Mutating a nanobody against a Clostridium dUTPase family protein

The target is a dUTPase family protein from Clostridium: MFVNDLFKEQKEFDEKLRINPELTEYKIKARKNLELHVKLSDLANATQCFAYTEDVLPSINDTTIFSKYLDCLRQVLSIGITNHYDNLAELFAQPTEDCLSDQFLNLYIDINDLIISRSEDHFKTLFEDLLTLGSTLGFSEDKIKGGLEKTFN

The starting nanobody, numbered sequentially rather than by an antibody scheme: DVQLVESGGGLVQAGGSLRLSCAASGFTFSKADMYWGRQAPGKGREWVSFITGKSGKTAYASSVKGRFTISRDNAKNTLYLQMNNLKPEDTALYYCAKITRIFGRRHESWGQGTQVTVSS

Nothing here is measured at the bench; both the structures and the effects on binding are computed predictions.

Is K57S+R105N predicted to let the binder engage the target more strongly? No, far less strongly. In the starting design, K57 in CDR2 rests against target P95 and hydrogen bonds to the T96 backbone, while R105 in CDR3 forms a salt bridge with target D113. The variant has no reliable placement on the target. Its shorter side chains may fail to replace those contacts, and the starting design remains the current lead.

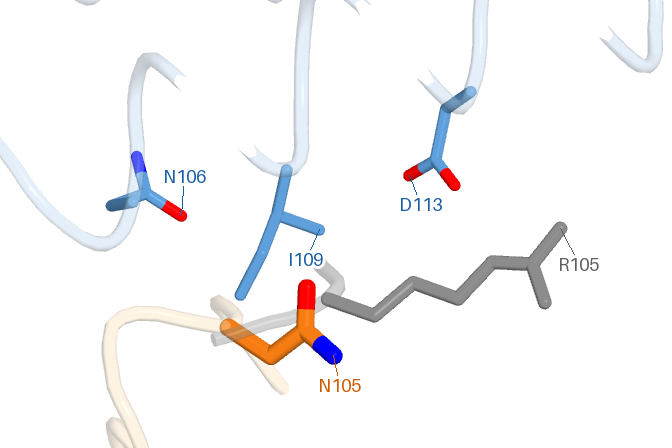
R105N near target N106, I109 and D113, with the old side chain gray, the new one orange and target residues blue. The close-ups each come from a single predicted structure, whose polar contacts are dashed; only those that persist from model to model count as bonds in the text.

How does S55R+R105K affect the computed thermodynamic favourability of binding? It goes down sharply. Binder S55 hydrogen bonds to target E97, and binder R105 pairs with target D113. Both replacements are positive and might seem suited to these acids, yet the model finds no convincing complex, suggesting that complementary charge alone is insufficient.

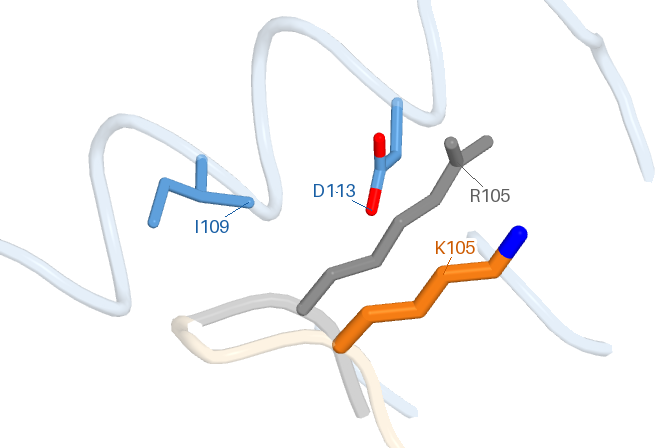
R105K beside target I109 and D113.

What is the predicted verdict on F50Q+S55T? Beneficial. Binder Q50 lies against target Q94 and P95 as the phenylalanine did, and its amide may suit this partly polar loop better. Binder T55 keeps the hydrogen bonds to target E97 and, with an extra methyl group, now packs against it too, although binder K57 loses its packing with P95. Either mutation could account for the gain, and both enter the current lead.

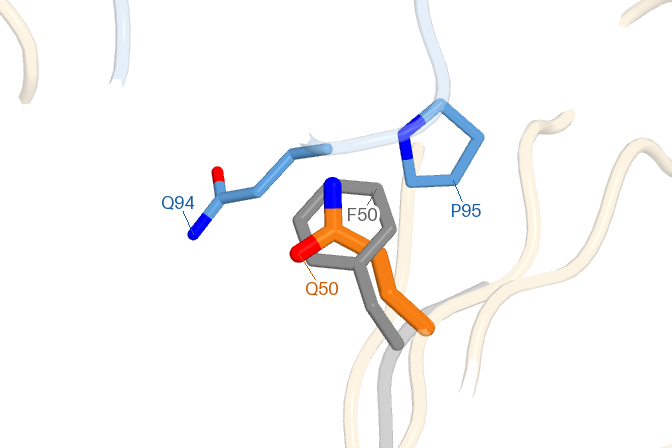
F50Q beside target Q94 and P95.

Does R105T+E108D show enhanced predicted affinity over the current lead? Yes, enhanced. Binder T105 trades the salt bridge with target D113 for a hydrogen bond while staying in close contact, so a compact hydroxyl side chain may fit here better than a long, flexible one. Binder position 108 has no lasting target contact before or after, though an indirect contribution is possible. Both mutations are carried forward.

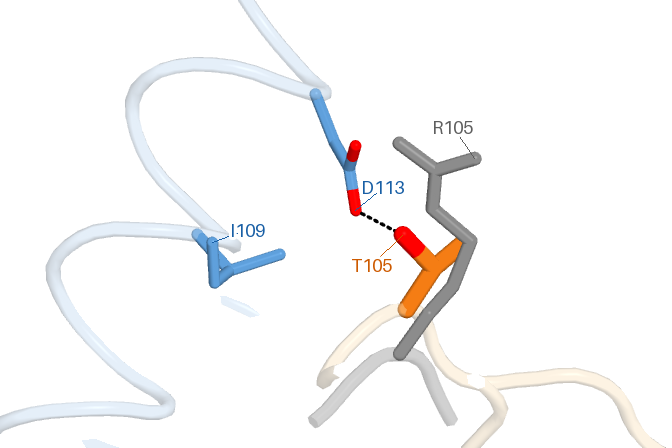
R105T beside target I109 and D113.

In the model, does I99V+F103G tighten or loosen the complex? It loosens it greatly, leaving no dependable binding arrangement. Binder I99 has no steady contact with the target and F103 only grazes target I109, so the contacts do not explain the loss. One possibility is that glycine makes CDR3 too flexible. The pair is discarded.

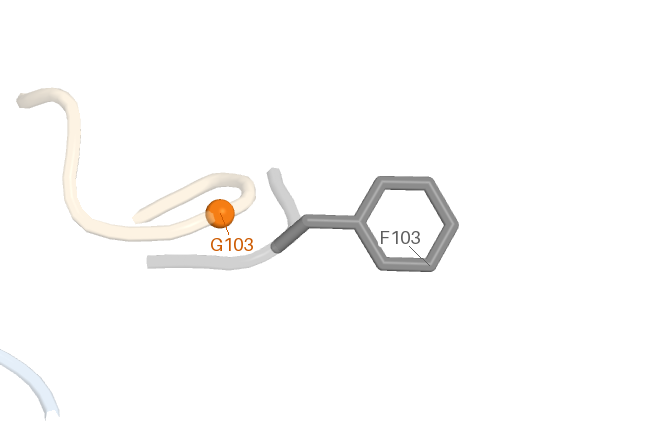
F103G, with no target residue close enough to be drawn.

Should G104Y+T105S let the binder engage the target more strongly? No, the prediction is much weaker binding. Binder G104 sits just within reach of target N106, I109 and D110, where a tyrosine ring might not fit. Serine at binder position 105 keeps a hydroxyl but lacks the methyl group that may help it nestle against target D113. Both explanations are tentative, since the variant cannot be placed reliably.

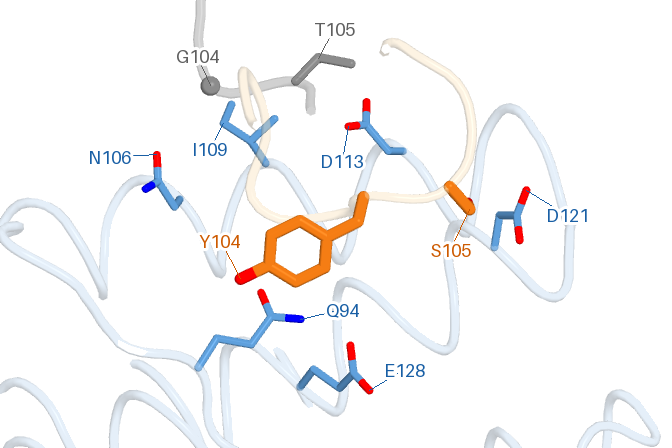
G104Y+T105S laid onto the earlier design's pose, among target Q94, N106, I109, D113, D121 and E128.

What does Q50H+R101K do to the modelled favourability of binding? It falls steeply. Binder R101 lies against target N106 and forms salt bridges with D110 and D129. Lysine retains the charge but lacks the broad guanidinium group that plausibly spans those acids. Histidine at binder position 50 could also disturb the fit against target Q94 and P95, and no trustworthy complex emerges to distinguish these possibilities.

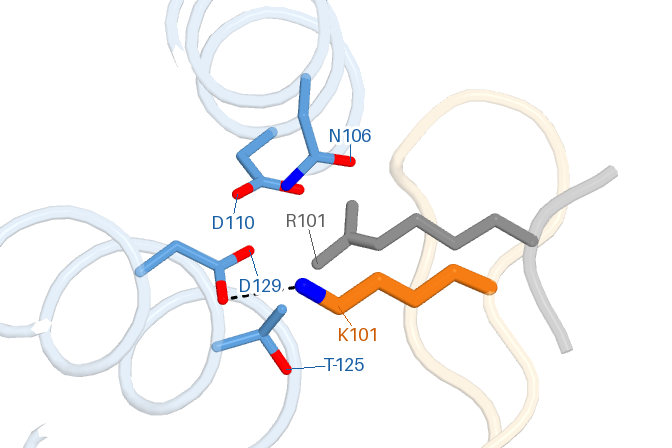
R101K among target N106, D110, T125 and D129.

What is the model's verdict on D33S+I99V? Beneficial, and both mutations join the current lead. Neither binder position contacts the target steadily before or after, and binder R106 even loses its packing against target T125, so the contacts leave the gain unexplained. Removing a negative charge might help near an acidic surface. Since V99 is acceptable here, F103G becomes the likelier cause of the loss with I99V+F103G.

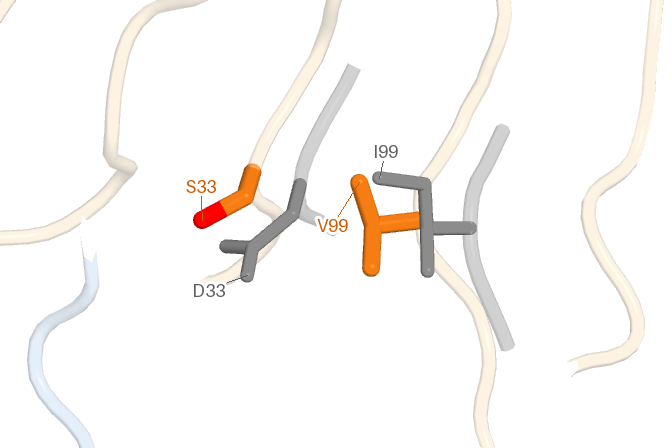
D33S+I99V, with no target residue near enough to be drawn.

Is the affinity of G53K+G56E predicted to exceed that of the current lead? No, it is greatly diminished. Both binder glycines only brush target E97, and their replacements do no more, so the contacts offer no clear cause. A glutamate near E97 may be repelled, or the added side chains may strain the CDR2 turn.

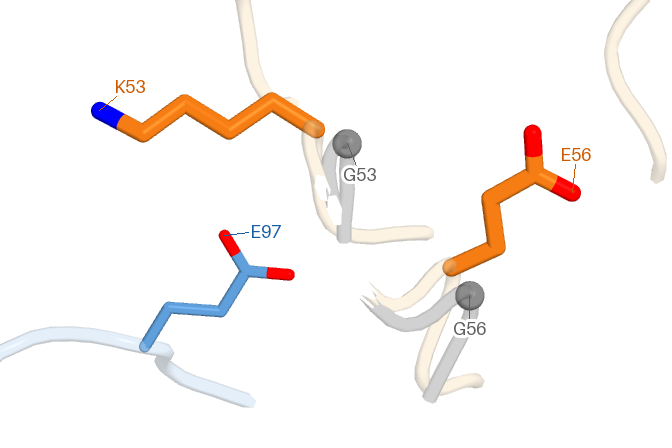
G53K+G56E beside target E97.

Does G53T+T55S tighten or loosen the modelled complex? It loosens it considerably. Binder S55 preserves the hydrogen bonds to target E97 but gives up threonine's packing, while T53 remains at the edge of contact with that glutamate. The missing methyl group may matter, as may a residue branched close to the backbone at position 53.

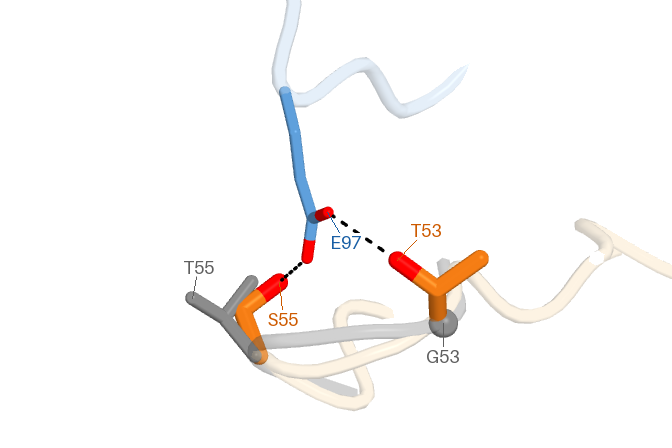
G53T+T55S beside target E97.

Is G53Q+F103V expected to make the binder engage more strongly? No, about as strongly, so the current lead stays. Binder Q53 merely skims target E97, as glycine did. V103 exchanges a glancing contact with target I109 for packing against D102 and L105. The backbones of binder I102 and G104 gain hydrogen bonds to target N106, and binder R106 again meets target T125. Added contacts thus need not improve a prediction, though the two mutations could be offsetting each other.

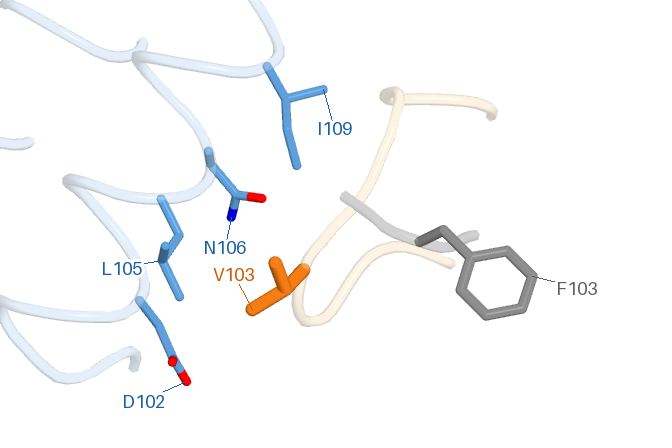
F103V, with the old binder laid onto the new pose, near target D102, L105, N106 and I109.

How is the predicted favourability of binding affected by T52S+R101Y? It drops a long way, with no well-defined complex. In the current lead, T52 fits against target P95, T96 and E97 and hydrogen bonds to E97; serine offers less surface for that fit. Tyrosine at binder position 101 cannot form arginine's salt bridges with target D110 and D129. Either loss could be responsible.

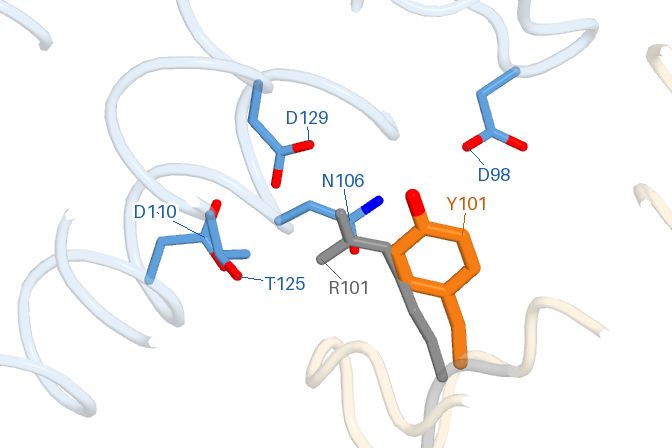
R101Y laid onto the earlier design's pose, near target D98, N106, D110, T125 and D129.

What is the computed verdict on Q50I+A59F? Strongly detrimental. In the current lead, Q50 both touches target Q94 and P95 and hydrogen bonds to the P95 backbone, a bond that isoleucine's side chain cannot make. Binder A59 also sits against P95, where phenylalanine may be too bulky. The variant's placement is too uncertain to confirm either idea.

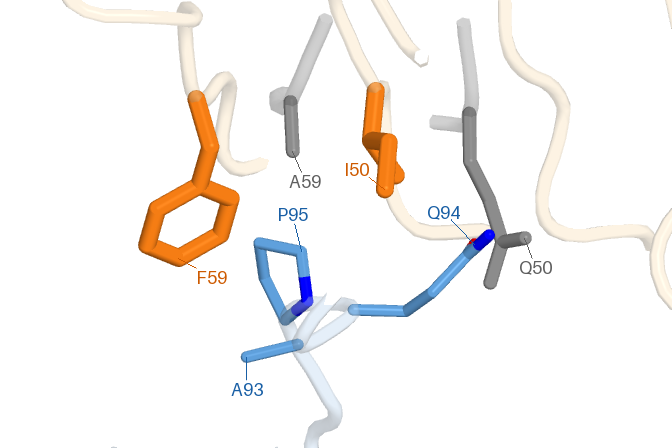
Q50I+A59F beside target A93, Q94 and P95.

Does T55R+R101H show enhanced modelled affinity over the current lead? No, it is much diminished, and no credible complex forms in the model. Arginine replaces the compact binder threonine that fits against target E97. Histidine, shorter than arginine and mostly uncharged, is unlikely to bridge target D110 and D129. Every replacement of binder R101 so far accompanies a large loss, though always alongside another mutation.

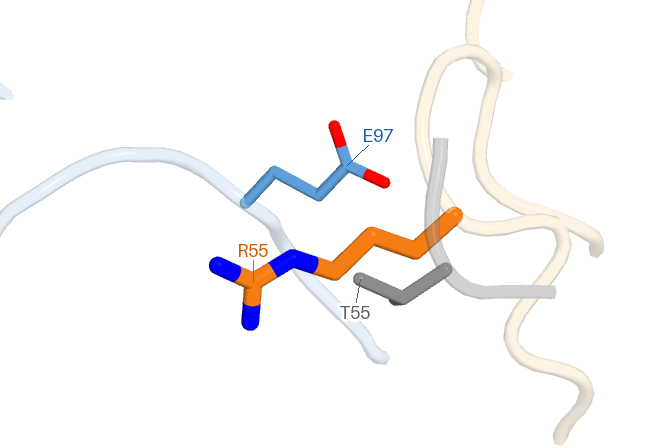
T55R beside target E97.

In the model, does Q50F+T55S tighten or loosen the complex? It loosens it. Restoring these starting residues keeps the packing at binder position 50 and the hydrogen bonds at 55, but removes the bond to the target P95 backbone and threonine's packing against target E97. Binder W47 also loses contact with target Q94. This agrees with the earlier gain from F50Q+S55T, again without separating the two.

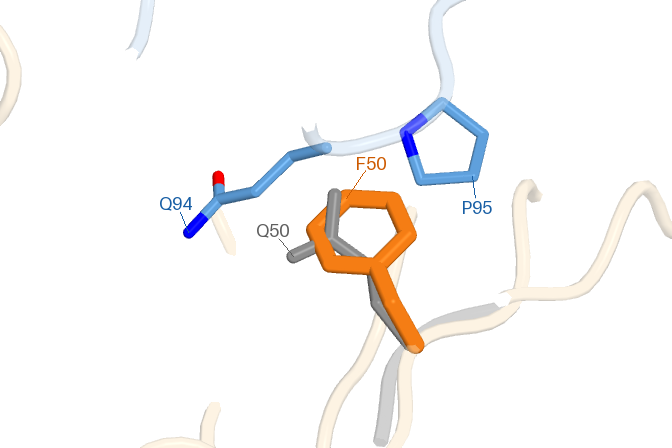
Q50F beside target Q94 and P95.

Will T52N+T105V let the binder engage more strongly in the prediction? No, far less strongly, and its position on the target becomes uncertain. Valine has nearly threonine's shape but no hydroxyl to bond with target D113. Asparagine is polar, but may not reproduce the fit of binder T52 along target P95, T96 and E97. These sites may need shape and hydrogen bonding together.

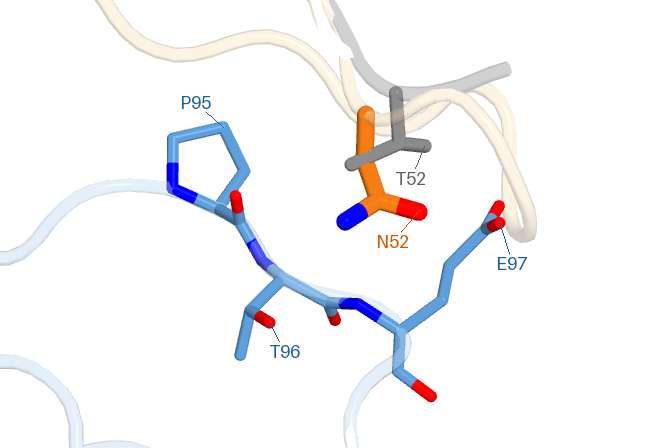
T52N laid onto the earlier design's pose, beside target P95, T96 and E97.

What happens to the computed favourability of binding with Q50F+G53T? It goes down sharply. Binder F50 reaches target F92 as well as Q94 and P95, but forfeits the backbone hydrogen bond, and T53 hardly meets target E97. Packing is also lost between binder W47 and target Q94, and between binder T52 and target T96. Both trials containing G53T fare badly, whereas the one containing G53Q is neutral, so threonine's branching may be more troublesome than the loss of glycine itself.

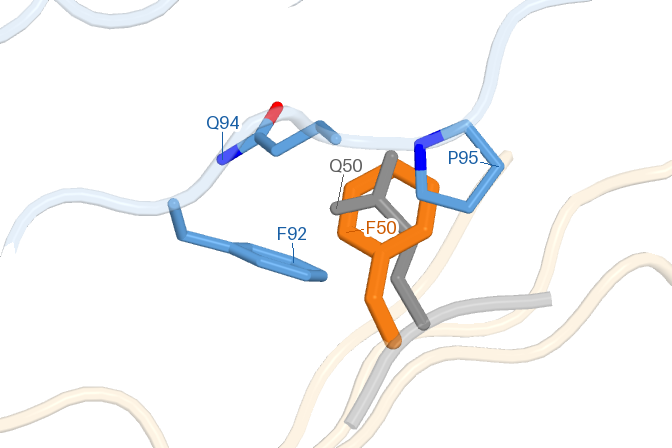
Q50F beside target F92, Q94 and P95.

What verdict does the model give on T55N+T105N? Highly detrimental. The binder threonines each combine hydrogen bonding with packing, T55 against target E97 and T105 against target D113. Asparagine can also donate hydrogen bonds, but its different reach and shape may suit one or both sites poorly. No reliable complex is available to check this.

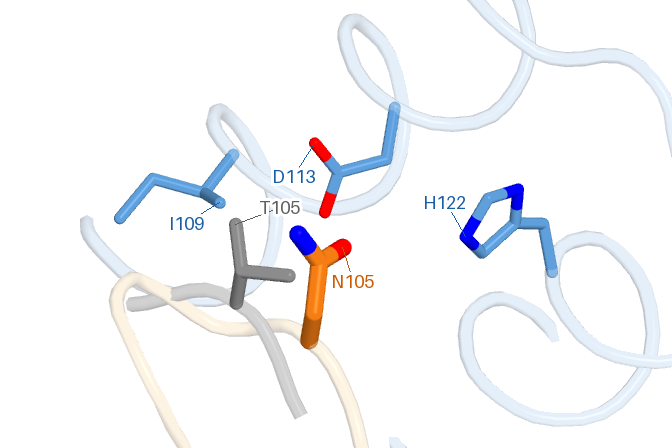
T105N near target I109, D113 and H122.

The best design overall carries D33S+F50Q+S55T+I99V+R105T+E108D. It is predicted to bind far better than the starting nanobody, with a confidently modelled interface.

Its sequence is: DVQLVESGGGLVQAGGSLRLSCAASGFTFSKASMYWGRQAPGKGREWVSQITGKTGKTAYASSVKGRFTISRDNAKNTLYLQMNNLKPEDTALYYCAKVTRIFGTRHDSWGQGTQVTVSS

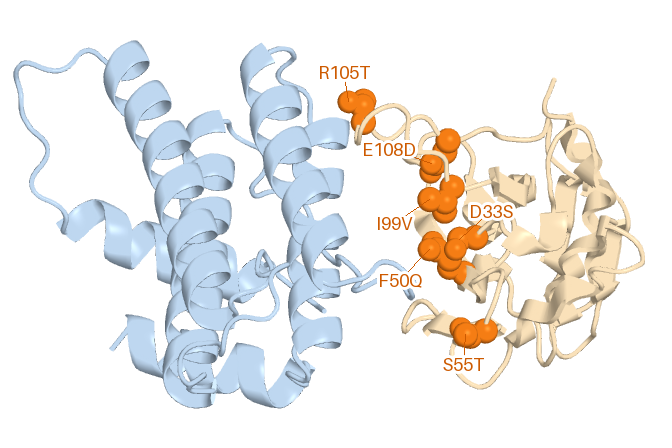
The whole final complex, with the target pale blue, the binder pale orange and side chains that differ from the start as orange spheres.

The predictions favour a binder that holds two parts of this target. Along the target loop from E90 to E97, they favour mostly compact, polar CDR2 side chains: Q50 bonding to the target P95 backbone, T52 and T55 combining hydrogen bonds with packing at target E97, and a small A59 against P95. Binder K54 also holds E97, while framework W47 and A61 meet target F92 and framework S62 bonds to target E90, although no trial tests these residues. On the target helices, the preference is for arginine at binder position 101, spanning target D110 and D129, and threonine at 105, against target D113. Binder S33, V99 and D108 accompany gains without steady contacts of their own.

The predictions disfavour variants that replace binder R101, swap the interface threonines even for similar residues, add aromatic bulk at 59 or 104, put glycine at 103 or threonine at 53, or charge positions 53 and 56 together. Because every trial changes two residues, each single-position preference is an inference. Taken together, they favour side chains that match the target's acidic groups and exposed backbone in reach, shape and hydrogen bonding over those that simply add positive charge or bulk.